Client: A phenylalanine on a helix, beside a set of beta strands, is the most distinctive residue of this site on uL18, a bacterial large ribosomal subunit protein.

The target sequence is: MSKTAQKSVLRERRKKRIRKKIGGGTSERPRLSVFRSDMHVYAQVIDDLNGVTLASVSSFERGNHRRANVEVCQELGKTLAERCKAKNIGAVVFDKNGFAYHGRVKALADGARDGGLQF

My starting nanobody is: DVQLVESGGGLVQPGGSLRLSCAASGFTSNDYRMGWFRQAPGKEREFIGAIIWAFGATYYAVSEKGRFTISRDNSKNTLYLQMNSLRPEDTAVYYCAAGSLRDSGGDLREFAKYWGQGTLVTVSS

Predicted complex (target, then binder):
């Protein structure tokens, strides 16, 4: 195994471990975690220290058959910010879970910022 | 009606491993979360981790320290908890729980409408 291949494997293992540890959102600054598939998007605001999901949104709220596009994701982001506001959550740590920061992921983040969520 | 049935609990020596299963039935769609909790004698129920079923995405309580792994078999509608490097303090009744993604977030304990009966794990020194 080449030196470069060994570094890559070790970096990947550290990344997974660090993501779990750095994903230590708290009740004061919880973690906004975003996942996407071809059809759907899901976002949750989680207090990792206490193991509690404080707020979430999903494109399933608009029906299982509709593909979540950029416009829908922006609306979900605003909805997430409203749900956070109702629970006195104003600031989060963003975790895009390795997805590229553009398209639907960016749209959700932009909507959440437009709704007043700081990150 | 939704049913959750845990299995795989038992007696294990410190340092050992155990895999718990939770067979789920009665869900009408894949828009749910499932998770594992445990309750040691005299303590409050403790969150371990959960999976967002449609995405296969897992997340864990910070206290887990990486010894436990959640996975699923979508074809069998079964959730798993792989527990490694077990210690006497891991002795508890382990519960499977489930709830909907549709109604916003909230405390995982609050959204969990369905609970299994639990499976006892004893780690004896």
């Amino acid at each position: 195994m080449s030196k470069t291949a060994q570094k890559s494997v070790l970096r990947e293992r550290r990344k997974k471990r660090i993501r779990k540890k750095i994903g230590g959102g708290t009740s004061e600054r919880p973690r906004l975690s975003v996942f996407r598939s071809d059809m759907h998007v899901y976002a949750q605001v989680i207090d990792d220290l206490n193991g509690v999901t404080l707020a979430s949104v999903s494109s399933f709220e608009r029906g299982n058959h509709r593909r979540a596009n950029v416009e829908v994701c922006q609306e979900l982001g605003k909805t997430l910010a409203e749900r956070c506001k109702a629970k006195n959550i104003g600031a989060v740590v963003f975790d895009k879970n390795g997805f590229a920061y553009h398209g639907r992921v960016k749209a959700l983040a932009d909507g959440a910022r437009d709704g007043g969520l700081q990150f | 009606d939704v049913q959750l049935v845990e299995s795989g609990g038992g007696l294990v020596q410190p340092g050992g491993s155990l895999r718990l299963s939770c067979a789920a039935s009665g869900f009408t769609s894949n828009d749910y979360r499932m998770g594992w909790f445990r309750q040691a004698p005299g303590k409050e129920r403790e969150f371990i981790g959960a999976i967002i079923w449609a995405f296969g995405a897992t997340y864990y309580a910070v206290s887990e320290k990486g010894r436990f792994t959640i996975s699923r078999d979508n074809s069998k509608n079964t959730l798993y908890l792989q527990m490694n490097s077990l210690r006497p303090e891991d002795t508890a009744v382990y519960y499977c729980a489930a709830g909907s993604l549709r109604d916003s977030g909230g405390d995982l304990r609050e959204f969990a409408k369905y609970w299994g009966q639990g499976t006892l794990v004893t780690v004896s020194s």

Consultant: All structures here are predicted, and changes in binding are computed from them rather than measured. Numbering runs sequentially along each chain, without an antibody scheme. Each candidate is made from, and compared with, the best design so far, called the reference.

Client: What about I52→Y/D107→M, in CDR2 and CDR3?

Consultant: The start has no reliable placement on the target, so neither residue has assignable contacts. The pair is expected to hurt. This candidate's placement is also uncertain, leaving the cause open.

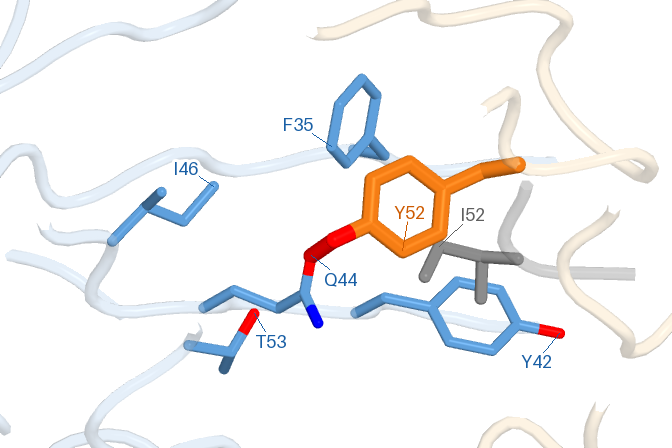
Binder I52→Y, old side chain gray and new orange, with target F35, Y42, Q44, I46 and T53 in blue. Here and below, any dashes link polar atoms that lie close in one sampled model; only those that persist from model to model count as bonds in the text.

Client: And R33→L, in CDR1?

Consultant: The arginine's partners are likewise unknown, and predicted affinity falls. Leucine gives up charge and side-chain hydrogen bonding, but there is no dependable structure to link that to the result.

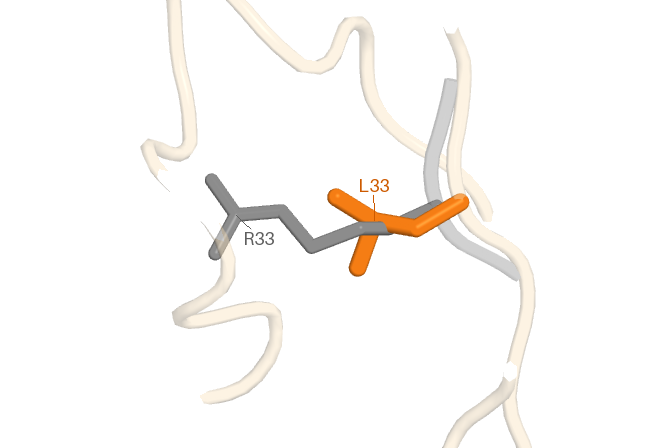
Binder R33→L, the old binder laid onto the new pose, with no target residue close enough to draw.

Client: What does Y59→M do in CDR2?

Consultant: It replaces a tyrosine with no assignable contacts. The modelled interaction gets much stronger, making this the reference. The nanobody now has a defined position, with M59 against target G51 and V52. A flexible side chain may help this particular sequence settle there.

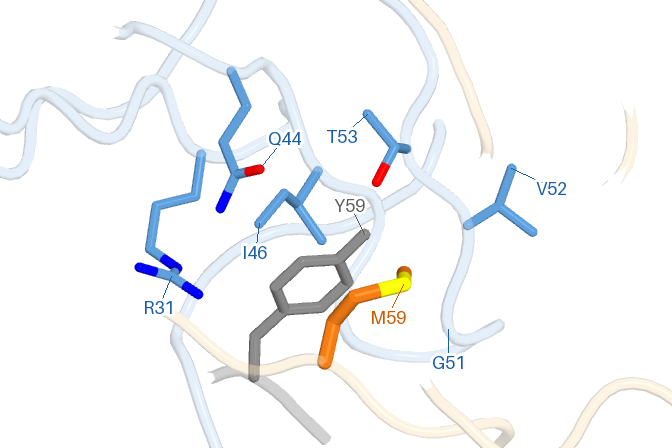
Binder Y59→M near target Q44, I46, G51, V52 and T53.

Client: How about A54→P/F111→N?

Consultant: A54 in CDR2 rests against target F60, while F111 in CDR3 has no lasting partner. Predicted affinity rises, and both swaps carry forward. P54 keeps that contact. Elsewhere, binder R33 hydrogen-bonds to target S56, binder L101's backbone to target S58, and binder E110 forms a salt bridge with target K87. Proline may stiffen the loop, though either swap could be responsible.

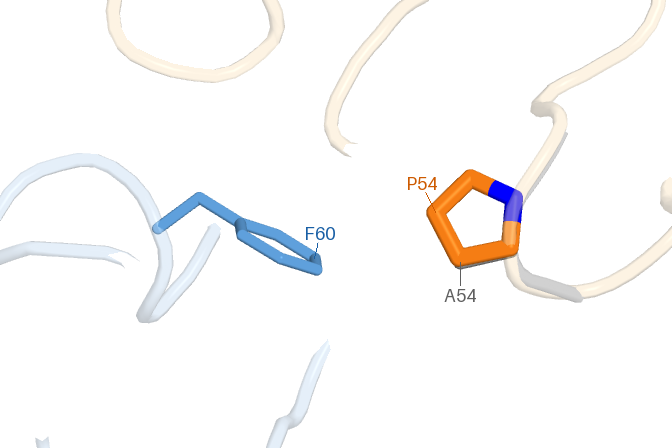
Binder A54→P beside target F60.

Client: And S29→G/R102→Y/R109→I?

Consultant: S29 in CDR1 and R102 in CDR3 both hydrogen-bond to target N64. R102 also lies against target F60, and R109 bonds to the backbone of target G51. This is a far poorer predicted binder, with no reliable placement. Removing several polar anchors together is a plausible cause.

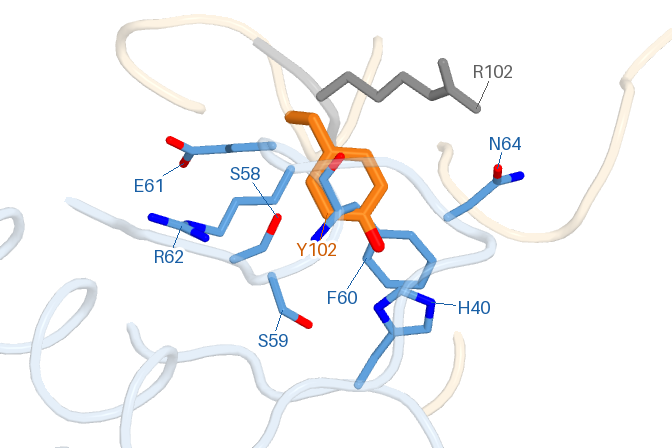
Binder R102→Y, laid onto the earlier pose, near target S58, F60, E61 and N64.

Client: What happens with N30→S/D31→S, in CDR1?

Consultant: N30 only grazes target F60, whereas D31 sits against it. The modelled interaction gets much weaker. S31 still meets the ring and S30 has no steady partner, while the binder loses hydrogen bonds from S29 and L101 and the E110 salt bridge. The original pair may help position the surrounding loops.

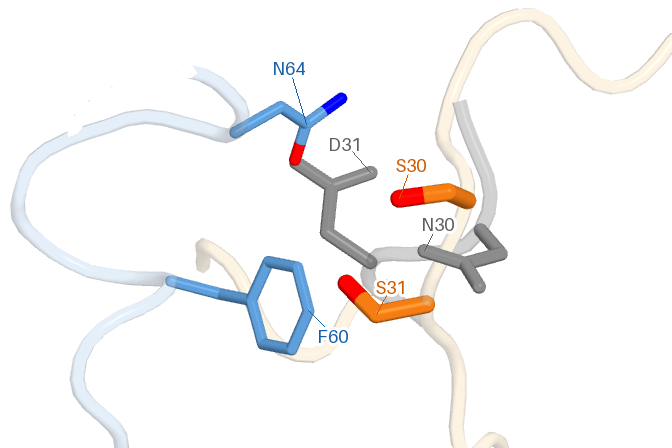
Binder N30→S/D31→S with target F60 and N64.

Client: Suppose the swaps are M59→Y/S104→N/D107→N?

Consultant: M59 contacts target G51, S104 brushes target E61 and R83, and D107 touches target T53 and bonds to its backbone. Together they are expected to reduce affinity. Y59 reaches target I46, N104 bonds to target R83, and N107 keeps the aspartate's contacts. However, binder V62 leaves target N50, and the binder's L101 hydrogen bond and E110 salt bridge disappear. Those losses may outweigh the gains, but no single swap can be blamed.

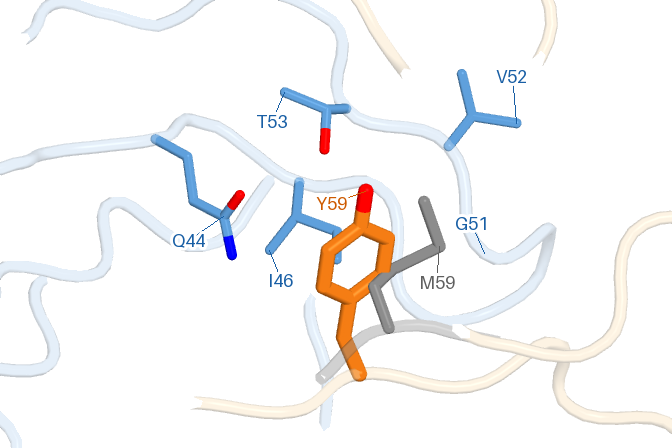
Binder M59→Y among target Q44, I46, G51, V52 and T53.

Client: What about R33→P?

Consultant: In this reference, R33 hydrogen-bonds to target S56. Predicted affinity falls sharply. Proline finds no steady partner, and the nanobody shifts, losing contacts from its S29, M59 and D107. Proline cannot donate a hydrogen bond and may also distort the backbone. Since leucine fares poorly too, arginine's long polar side chain probably matters.

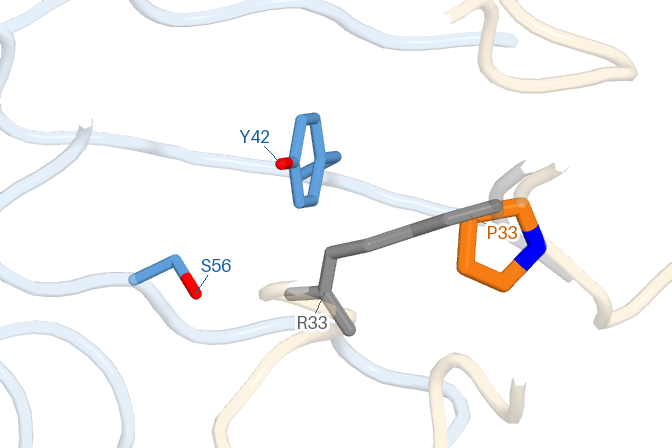
Binder R33→P near target Y42 and S56.

Client: And A57→V/R102→K/G106→A?

Consultant: A57 in CDR2 touches target F35, R102 engages target F60 and N64, and G106 in CDR3 skims target T53 and S56. This is a better predicted binder and becomes the reference. V57 and K102 preserve their predecessors' contacts, and A106 nestles against target T53, A55 and S56, although binder L101 loses its links to target Y42 and S58. Fuller hydrophobic packing may explain the gain, but the swaps are not separated here.

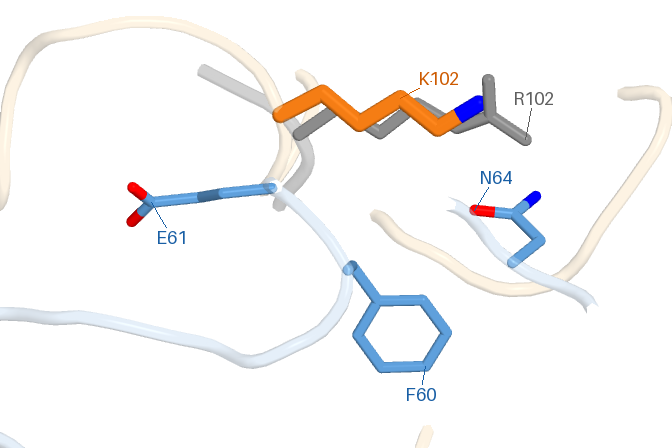
Binder R102→K beside target F60, E61 and N64.

Client: How does F55→V/L101→I/R109→N fare?

Consultant: F55 in CDR2 sits among target F35, R36, H40, V41, Y42 and F60. L101 touches target F60, and R109 bonds to target G51's backbone. The combination is expected to hurt badly, and the placement becomes uncertain. Valine probably cannot fill the ring's largely aromatic pocket, though the other swaps may contribute.

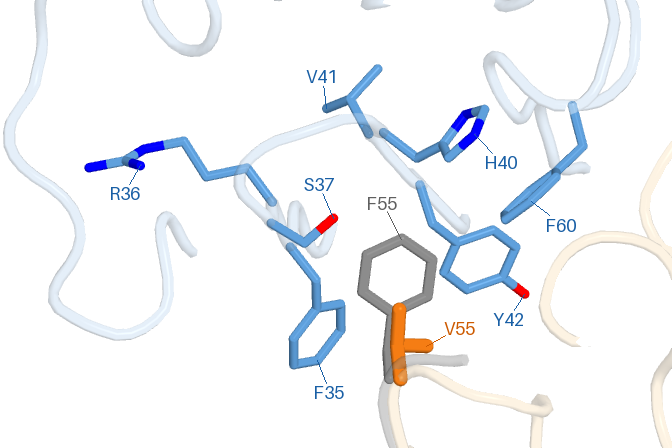
Binder F55→V, laid onto the earlier pose, amid target F35, H40, Y42 and F60.

Client: What if A106→G restores the glycine?

Consultant: That removes the methyl from a residue lying against target T53, A55 and S56. Predicted affinity is essentially unchanged, so the reference keeps alanine. Glycine touches the strand only lightly, but new backbone hydrogen bonds to target S56 and S58 may compensate. The earlier gain therefore probably owes more to binder V57, K102 or both.

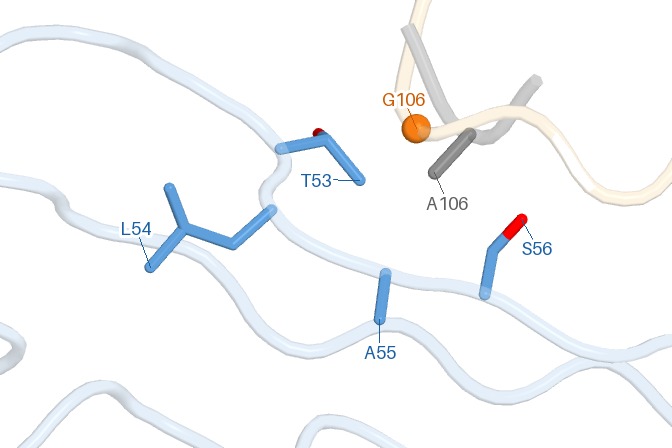
Binder A106→G along target T53, L54, A55 and S56.

Client: And D31→T alone?

Consultant: D31 lies against target F60 and N64. The candidate is a much poorer predicted binder. Threonine keeps both contacts, while binder K102 loses its hydrogen bond to target N64 and binder A106 gains one to target S56. Aspartate's charge might orient the lysine, but the contacts don't explain so large a drop.

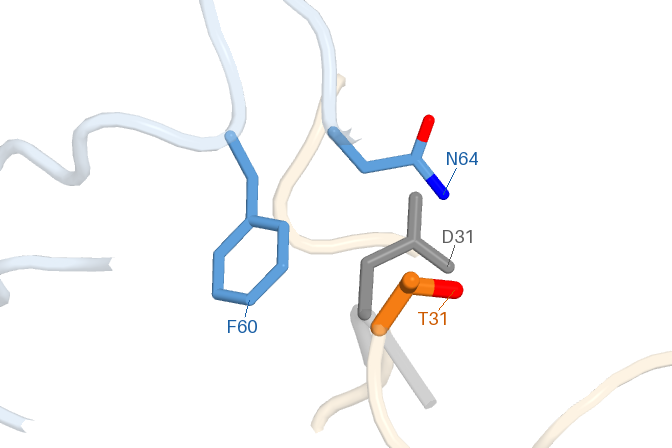
Binder D31→T next to target F60 and N64.

Client: What about M59→Y by itself?

Consultant: In the current reference, M59 merely brushes target Q44 and T53. The swap is expected to enhance affinity, and it carries forward. Y59 leans on target I46, and binder D107 and R109 both gain contact with target V52. The ring seems to suit this hydrophobic patch. Because methionine is favored in the starting sequence, the preference apparently depends on the rest of the binder.

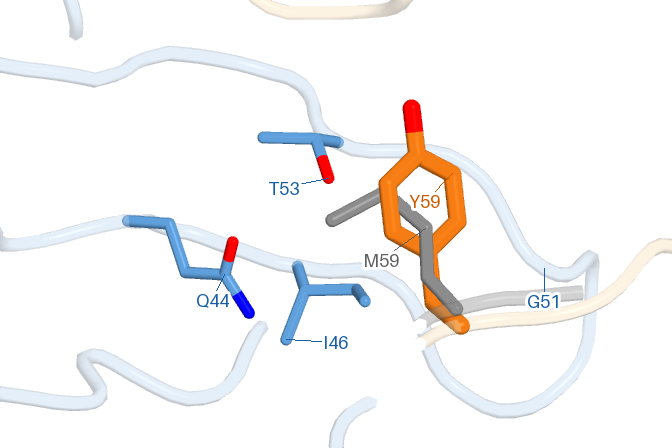
Binder M59→Y with target Q44, I46, G51 and T53.

Client: And V57→M?

Consultant: V57 rests on target F35. With methionine, the modelled interaction gets weaker. The longer chain also reaches target Y42 and Q44, but binder D107 and R109 lose target V52. Extra bulk in CDR2 may nudge CDR3 out of position.

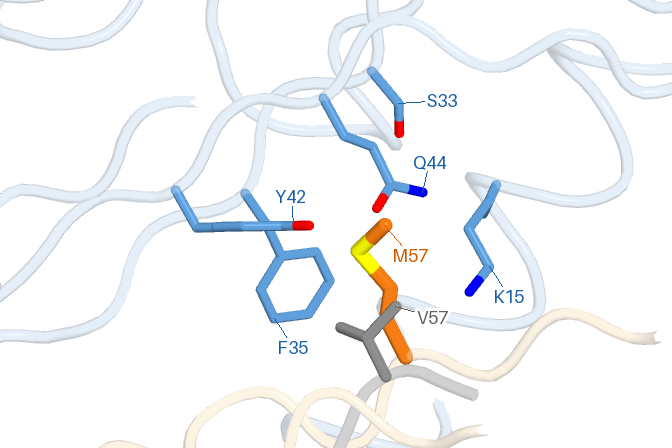
Binder V57→M near target F35, Y42 and Q44.

Client: What does L101→I do on its own?

Consultant: L101 contacts target F60, and predicted affinity falls with the swap. Isoleucine keeps that contact and adds target S58, yet CDR3 loses packing against target V52 and T53. Branching next to the backbone may reshape the loop.

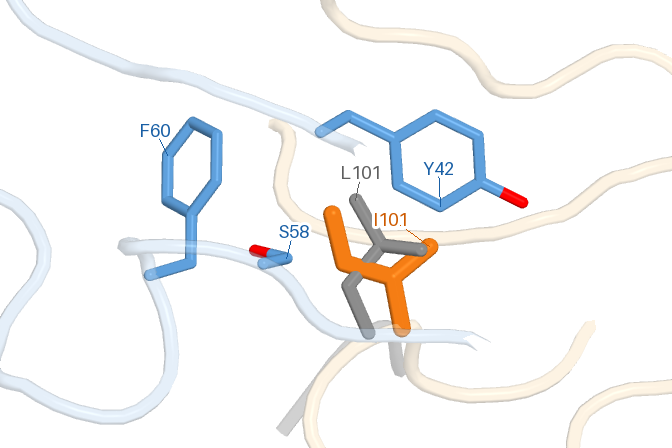
Binder L101→I beside target Y42, S58 and F60.

Client: And P54→A/F55→Y/Y59→F, all in CDR2?

Consultant: P54 touches target F60, F55 occupies the aromatic pocket, and Y59 meets target I46. These swaps are expected to reduce affinity greatly, and no trustworthy placement remains. The pocket may lack room for tyrosine's hydroxyl, but losing the proline or the hydroxyl of binder Y59 could also matter.

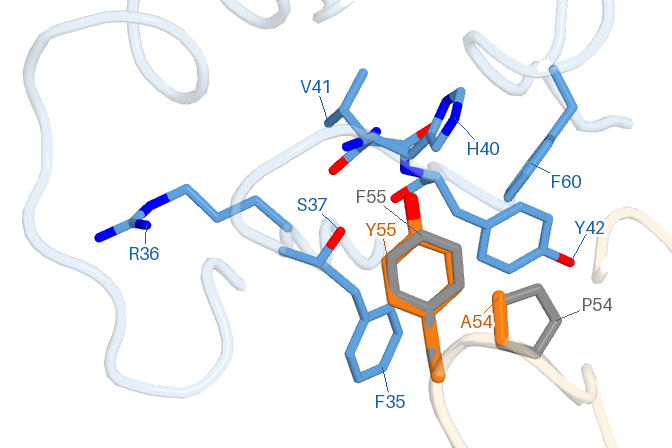
Binder P54→A/F55→Y, laid onto the earlier pose, with target F35, H40, Y42 and F60.

Client: Which design comes out best overall?

Consultant: The one carrying A54→P/A57→V/R102→K/G106→A/F111→N, with its original Y59 restored. It is a far better predicted binder than the start, with a confidently modelled interface.

Its sequence is: DVQLVESGGGLVQPGGSLRLSCAASGFTSNDYRMGWFRQAPGKEREFIGAIIWPFGVTYYAVSEKGRFTISRDNSKNTLYLQMNSLRPEDTAVYYCAAGSLKDSGADLRENAKYWGQGTLVTVSS

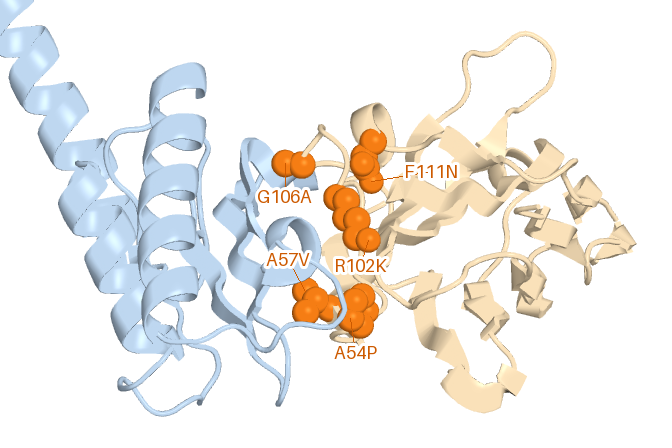
The final complex, target pale blue and binder pale orange, with side chains that differ from the start as orange spheres.

Client: So what does this target want from a binder?

Consultant: The predictions favor surrounding target F60 with binder D31, P54, L101 and K102, and placing phenylalanine at binder 55 in the adjoining pocket, although that position is never varied alone. Across the strands, they favor well-sized hydrophobic groups: binder I52 on target Y42, V57 on target F35 and, in this setting, Y59 on target I46. Binder 106 accepts alanine or glycine.

They also favor polar anchors: binder R33 to target S56, S29 and K102 to target N64, and D107 and R109 to the target backbone at T53 and G51. In the binder, they argue against replacing D31 or R33, lengthening V57 to methionine, or exchanging L101 for isoleucine. Extra local contacts can cost better ones elsewhere.